Interviewer: The target is a Bradyrhizobium protein containing a transcriptional coactivator p15 (PC4) C-terminal domain: MSIADQPAPNNVPSLRWTKPAPLAETVTIAKISKNRRRTDAIHVALSSFEGHNLVSVRIHSTGTDGIDRPTPRGVSVSVRKLPELARALVKAEAEARRLGLISPEDGGEQ

The starting design is a minibinder of 63 residues: SPEWYQFGQDVVDALPPELQEAAQKALERAAKVVKGIKDETTKIQIAAAYILVGIYEALKRKQ

Predicted structure:
């Protein structure tokens, strides 16, 4: 824990089982303007929340006051939880099909 | 194109080329899951979750 709290990000390869340091500030990876007036944009970002590093894909909207704010339209996931999310989505798809919530004809079967 | 799907497509198109195929497949998987859902915010959240996982799985396979 204290090793992960170093002032500078540690990008050097480390021990195989090392906690990453919480990000000191948001790292915006991409901003994608949604419309010509630039009132909405998609942000792809890395950030820290309550000691957890998150990756987010989220719509931000700029209000009439000119302030850019996140919206509920998006997802933030702990980077460490991505493997669990992947497994959960596979299970959720299977369960949804078994319950009849996904049509066999939707989008064509692969 | 529905708003949620355009959101997903915009994310895919902004990714590095080597990740675009995996992200596109993830978006198509999300499309099957969100069928019948009315709420656009919910569909966008599902699409974002699928794309993040698709990217992760592609990066893991390259290692």
């Amino acid at each position: 824990m204290s090793i992960a709290d170093q002032p500078a990000p540690n990008n050097v390869p480390s021990l195989r089982w090392t906690k990453p340091a919480p990000l000191a500030e948001t790292v915006t990876i991409a901003k994608i303007s949604k419309n010509r007036r630039r009132t909405d944009a998609i942000h792809v970002a890395l950030s820290s929340f309550e000691g957890h590093n998150l990756v987010s894909v989220r719509i931000h909207s700029t209000g009439t006051d000119g302030i850019d704010r996140p919206t509920p339209r998006g997802v933030s996931v702990s980077v460490r939880k991505l493997p669990e999310l992947a497994r959960a989505l596979v299970k959720a798809e299977a369960e949804a099909r078994r319950l009849g919530l996904i049509s066999p004809e939707d989008g064509g079967e692969q | 194109s529905p708003e949620w799907y355009q959101f997903g497509q915009d994310v895919v198109d902004a990714l590095p080329p080597e990740l675009q195929e995996a992200a596109q497949k993830a978006l198509e998987r999300a499309a099957k899951v969100v069928k019948g859902i009315k709420d656009e915010t919910t569909k966008i959240q599902i699409a974002a979750a699928y794309i993040l996982v698709g990217i992760y799985e592609a990066l893991k396979r390259k290692q």

What does the site look like?

Designer: It is a largely hydrophobic surface, formed by target strands bearing Ile42, Val55, Val57 and Ile59 and a helix bearing Leu82, Leu85 and Leu89. The binder covers it with helices 1 and 3, and forms salt bridges to the target's Lys34, Arg73 and Glu93. All the structures and changes in binding here are computed, not measured.

Interviewer: The first round tries Y50L+L52G+E57D. What happens?

Designer: The modelled interface deteriorates sharply. The binder's Tyr50 had rested on target Leu89 and hydrogen-bonded to Glu93, while Leu52 covered target Val55 and Val57. Leucine cannot make that bond, and glycine gives up both packing and helix stability. The variant has no reliable placement, so these explanations are inferences.

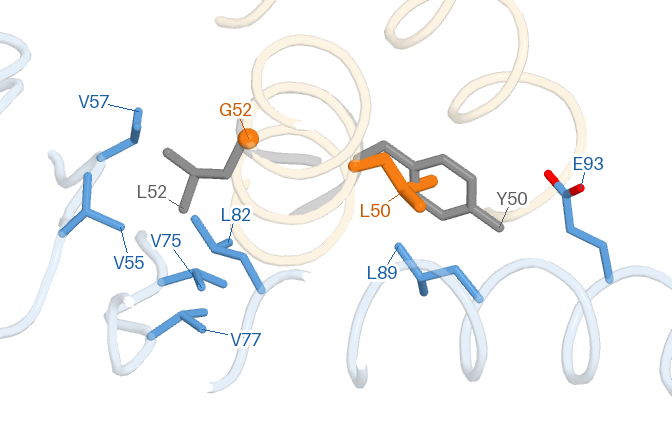
L52G and Y50L near target Val55, Val57, Leu89 and Glu93, with old side chains gray, new ones orange and target residues blue. Here and below, any dashes link polar atoms that lie close in one sampled model; the text follows the consensus of the predictions, so the two can differ.

Interviewer: Back on the starting design, what about F7Y+R29W?

Designer: It causes a large deterioration. Binder Phe7 sits against target Ile42, Val57 and Ile59, where an added hydroxyl may be costly to bury. Tryptophan also cannot keep the salt bridge from binder Arg29 to target Glu93. Either replacement could be responsible.

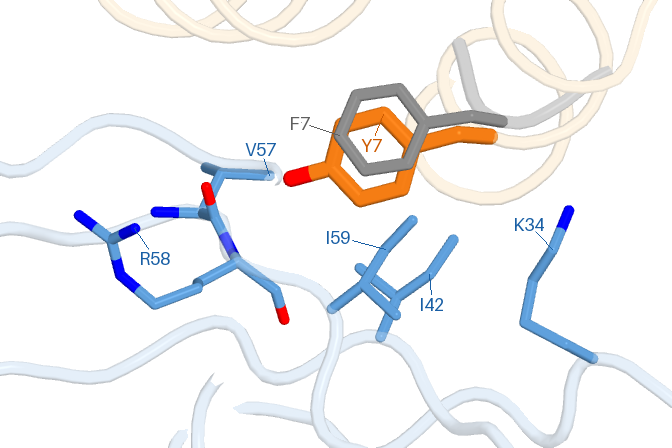
F7Y beside target Ile42, Val57 and Ile59.

Interviewer: And F7L+Y50K?

Designer: Again the modelled interface deteriorates badly. Both replacements remove an aromatic ring from a contact. Leucine may underfill the space beside the target's strands, while lysine, though it might pair with target Glu93, seems a poor cover for Leu89.

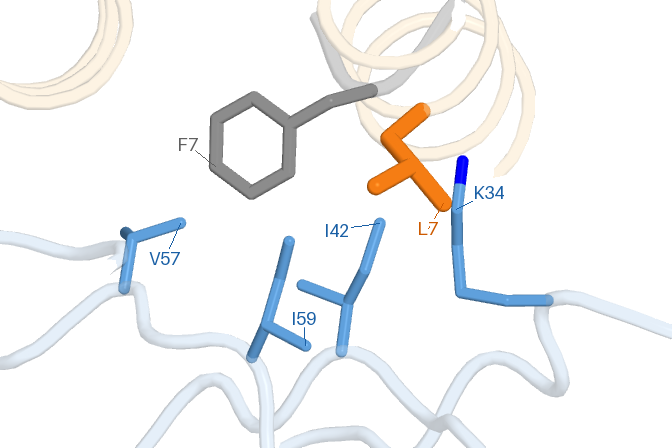
F7L with target Ile42, Val57 and Ile59.

Interviewer: How does E3Q+K35R+Y50I fare?

Designer: The modelled interface deteriorates steeply. Glutamine lacks the charge that paired binder Glu3 with target Arg73, and isoleucine cannot reproduce Tyr50's hydrogen bond to target Glu93. Replacing the binder's Lys35, which lay against target Asp106, looks milder, but its share is unknown.

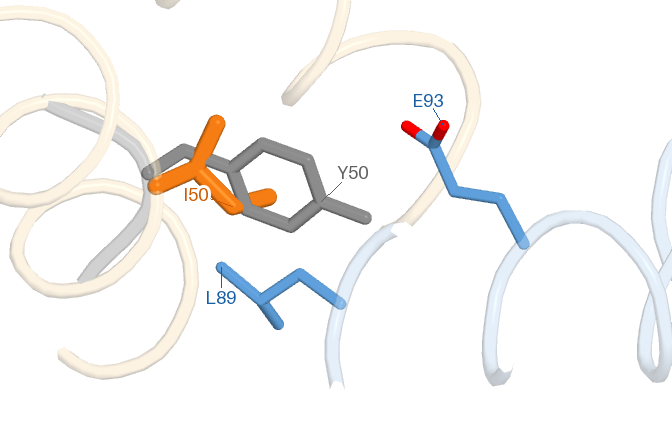
Y50I next to target Leu89 and Glu93.

Interviewer: What does K32E+Q45L do?

Designer: It brings a severe deterioration. Binder Lys32 lay near target Arg97, so reversing its charge might ease a repulsion, but it also touched the acidic Asp106. In helix 3, binder Gln45 hydrogen-bonded to the backbone of target Pro72, which a leucine side chain cannot do.

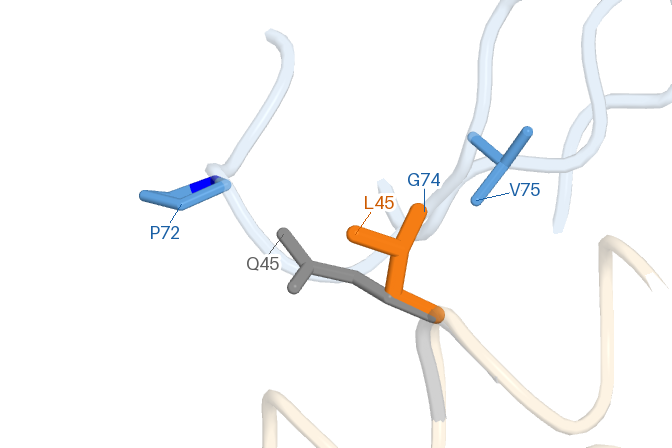
Q45L beside target Pro72, Gly74 and Val75.

Interviewer: And V33Y+Q45M?

Designer: The modelled interface deteriorates greatly. Methionine has roughly glutamine's reach but no amide, so losing the bond to target Pro72 is again a plausible cause. Tyrosine may also be too bulky in place of binder Val33, which only grazed target Glu93.

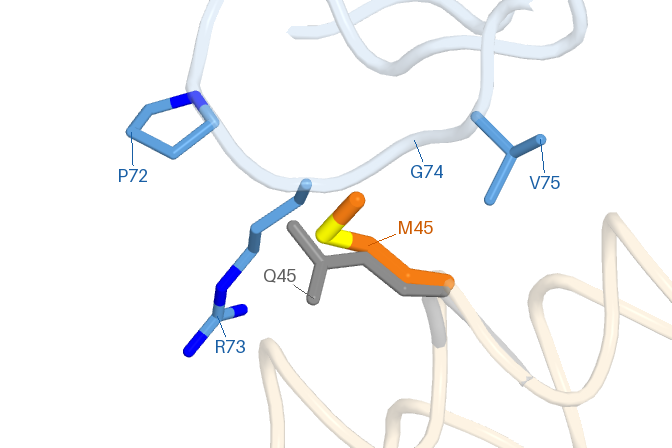
Q45M along target Pro72, Arg73, Gly74 and Val75.

Interviewer: What comes of D13N+A31S+L52I?

Designer: The modelled interface improves greatly, and this becomes the best design so far. Binder positions 13 and 31 have no lasting contact with the target before or after. Ile52 meets target Val55 and Val57, just as leucine did. Its branching closer to the backbone may fit those strands better, but the contacts do not explain the gain, and no single replacement can take the credit.

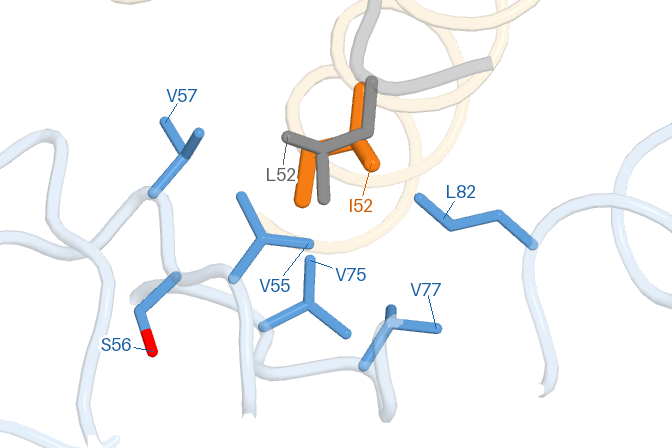
L52I among target Val55, Val57, Val75, Val77 and Leu82.

Interviewer: Building on that design, what about I44K+Q45Y+Y56S?

Designer: A large deterioration follows. Binder Ile44 lay against target Arg73, so lysine would bring like charges together. Tyrosine at 45 probably cannot keep the bond to target Pro72, and serine is too small to cover target Leu82, Pro83 and Ala86 as binder Tyr56 did.

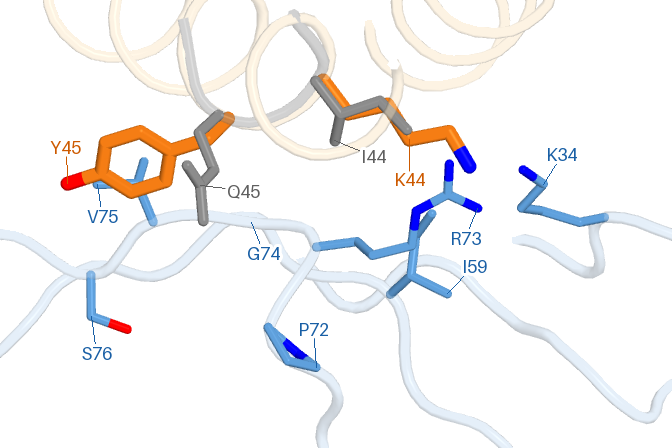
Q45Y and I44K near target Pro72, Arg73 and Gly74.

Interviewer: The next round tries Q45L+I52L.

Designer: The modelled interface deteriorates heavily. This removes the amide that bonded to target Pro72 and restores the original leucine against target Val55 and Val57. The result fits a preference for both Gln45 and Ile52 in the binder, without separating them.

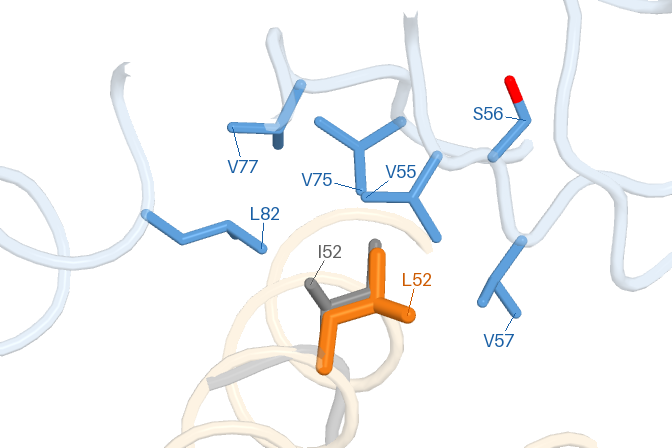
I52L facing target Val55 and Val57.

Interviewer: What happens with D10F+A48K?

Designer: There is a sharp deterioration. Binder Asp10 by now only brushes target Ile32 and Ile42, whereas Ala48 fits against target Val57 and Val75. Forcing a long, charged lysine into that close hydrophobic contact seems the likelier problem.

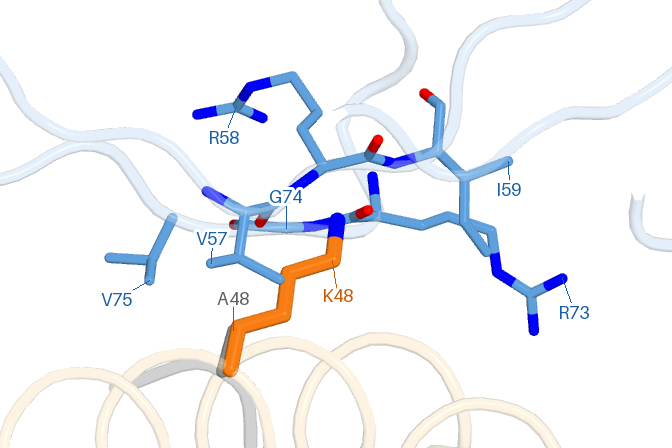
A48K beside target Val57, Ile59 and Val75.

Interviewer: And D10S+V11I+I44M?

Designer: The modelled interface deteriorates severely. Binder Val11 sat against target Ile42 and Val57, and binder Ile44 against target Arg73. Their replacements stay hydrophobic, so shape may matter here, or serine may weaken helix 1. The contacts offer no clear cause.

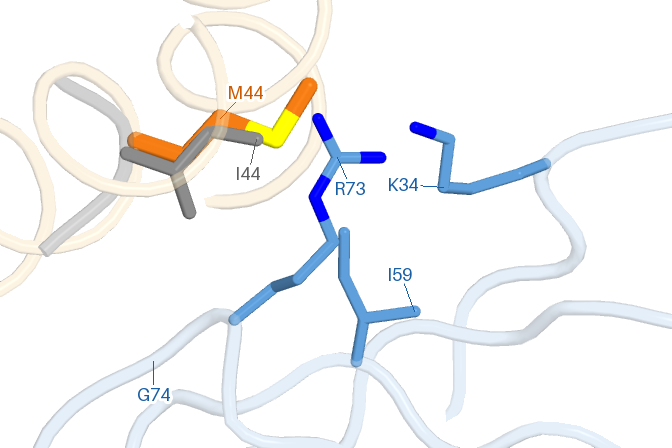
I44M near target Ile59 and Arg73.

Interviewer: How about A14R+E40A?

Designer: That gives a major deterioration. The binder's small Ala14 nestled against target Ile32, where arginine may not fit. Binder Glu40 only skimmed target Arg73, but both replacements make the binder more positive near basic target residues, which could add to the cost.

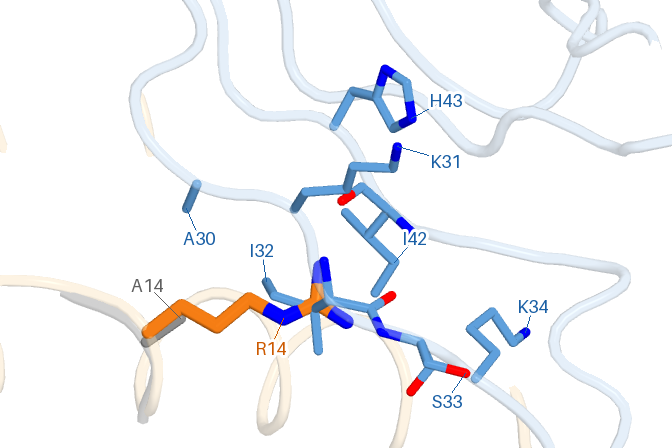
A14R by target Lys31, Ile32 and Lys34.

Interviewer: What does V11S+E57D give?

Designer: The modelled interface deteriorates a great deal. Serine would put a small polar group where binder Val11 covered target Ile42 and Val57. Aspartate is shorter and less suited to a helix than binder Glu57, which in this design leans on target Ala86.

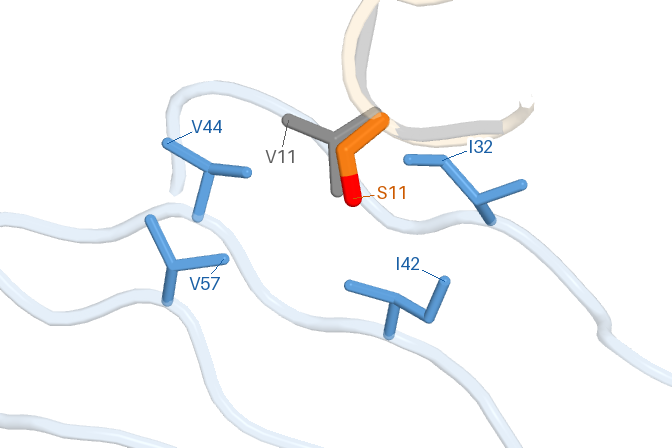
V11S with target Ile32, Ile42, Val44 and Val57.

Interviewer: And W4Y+G36L?

Designer: The modelled interface improves, and both replacements are carried forward. Gly36, in a binder loop, had no stable contact, while leucine reaches target Leu101. That added hydrophobic contact is a plausible reason. Binder position 4 has no persistent target contact with either ring, though an indirect contribution remains possible.

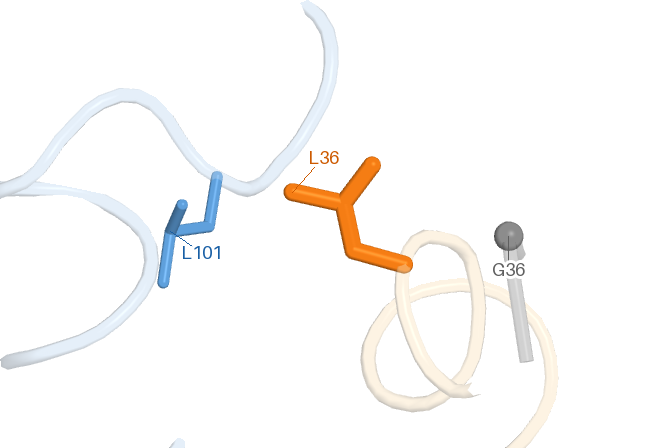
G36L beside target Leu101.

Interviewer: From there, what about T41Y+V53S?

Designer: The modelled interface deteriorates drastically. Binder Thr41 hydrogen-bonded to target Arg73, and tyrosine would hold its hydroxyl much farther out. Binder Val53 fitted against Leu85, Ala86 and Leu89 on the target's helix, a nonpolar patch that probably suits serine poorly.

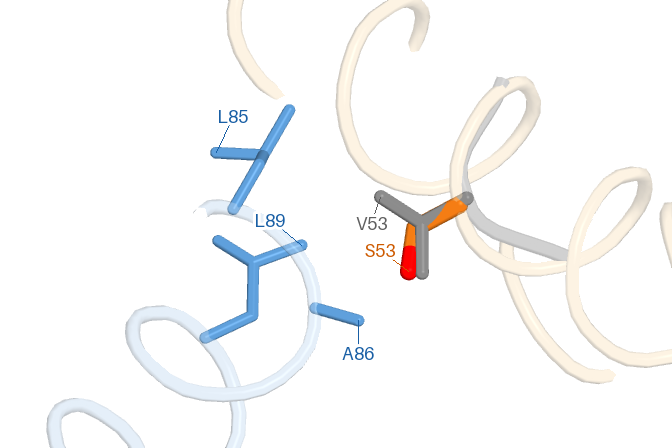
V53S facing target Leu85, Ala86 and Leu89.

Interviewer: How does A22S+V33L fare?

Designer: It improves the modelled interface and becomes the best design so far. Where binder Val33 grazed target Glu93, leucine lightly touches Ala92, Ala96 and Ile102, more natural partners for a hydrocarbon. Binder Arg29 also gains packing against target Glu93. Position 22 makes no regular target contact either way, so the leucine is the likelier contributor, though it is not tested alone.

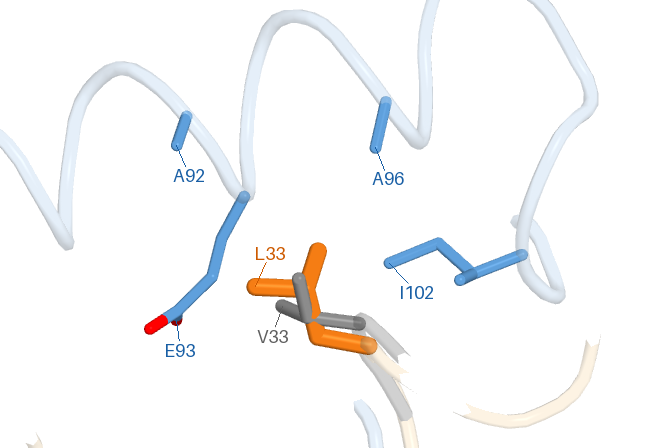
V33L near target Ala92, Glu93, Ala96 and Ile102.

Interviewer: With those kept, what does A48M+Y50I do?

Designer: It produces a steep deterioration. Methionine may crowd target Val57, where binder Ala48 fitted, and isoleucine gives up Tyr50's ring and its hydrogen bond to target Glu93. Both readings agree with the earlier rounds at these positions.

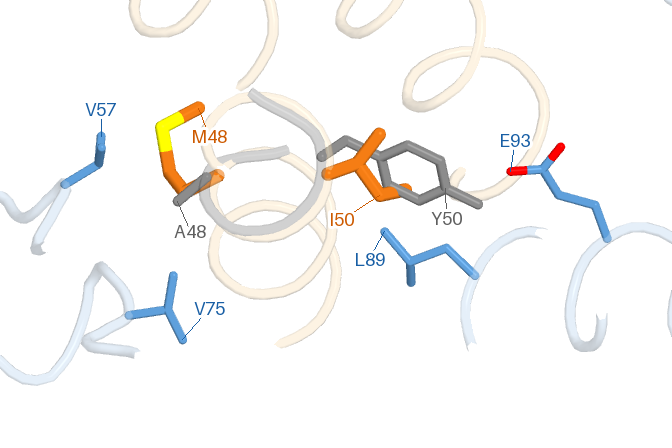
A48M and Y50I with target Val57, Val75, Leu89 and Glu93.

Interviewer: And A49L+I52S?

Designer: The modelled interface deteriorates badly. Binder Ala49 made only glancing contact with target Val75, Leu85 and Leu89, but that need not mean there is room for leucine. Serine at 52 would also strip hydrophobic cover from target Val55 and Val57.

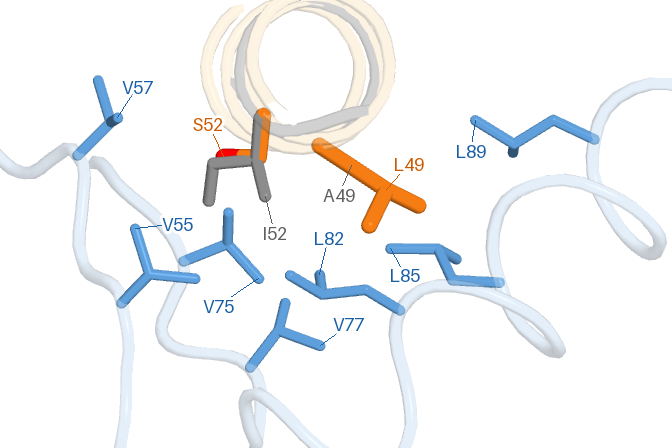
I52S and A49L among target Val55, Val57, Val75, Leu85 and Leu89.

Interviewer: What happens with I52A+V53I?

Designer: The modelled interface deteriorates greatly, and the binder shifts position. Its residue 52 loses target Val55 and Val57, residue 53 loses Leu85, Ala86 and Leu89, and its Arg29 no longer rests on target Glu93. Adding bulk at one position apparently cannot make up for removing it next door, perhaps because the two face different parts of the target.

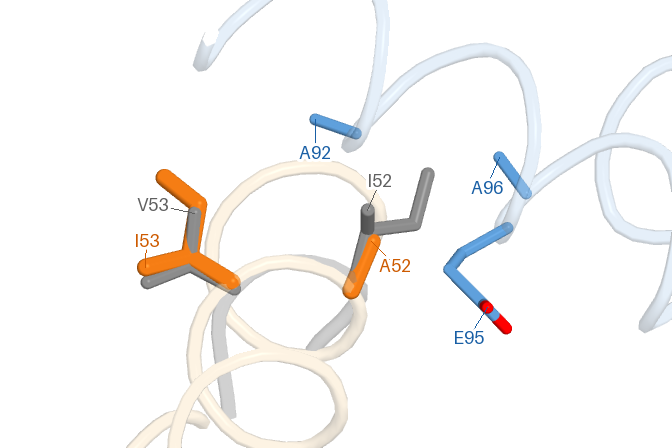
I52A and V53I with target Ala92, Glu95 and Ala96.

Interviewer: Which design is best overall?

Designer: It carries W4Y+D13N+A22S+A31S+V33L+G36L+L52I, and its modelled interface is confidently predicted and greatly improved over the start: SPEYYQFGQDVVNALPPELQESAQKALERASKLVKLIKDETTKIQIAAAYIIVGIYEALKRKQ

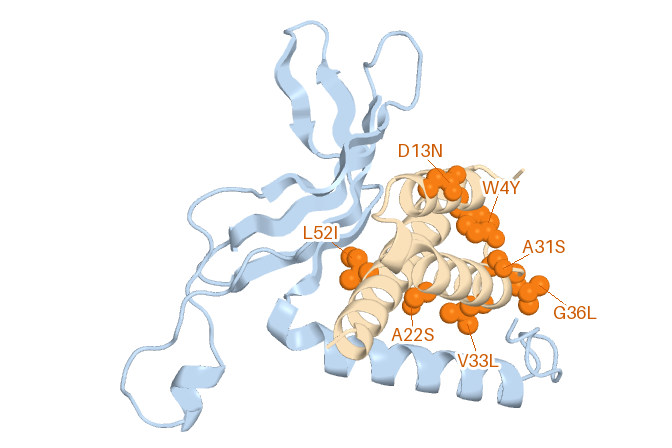
The final complex, with the target pale blue, the binder pale orange and side chains that differ from the start as orange spheres.

Interviewer: So what does this target want from a binder?

Designer: The predictions favor a closely fitted hydrophobic center. The binder's Phe7, Val11 and Ile52 cover the target's strands, with small alanines at 14 and 48, while its Tyr50, Val53 and Tyr56 cover the target's helix. Leucines at binder positions 33 and 36 appear to extend that nonpolar contact at the edge.

They also favor keeping specific polar partners: binder Glu3 and Thr41 for target Arg73, binder Gln45 for the backbone of target Pro72, and binder Arg29 and Tyr50 for target Glu93. They disfavor long side chains at 14 or 48, small or polar ones at 11, 52 or 53, and the substitutes tried for Phe7, Ile44, Gln45 and Tyr50. Because every round combines replacements, these preferences are inferred from patterns across the variants.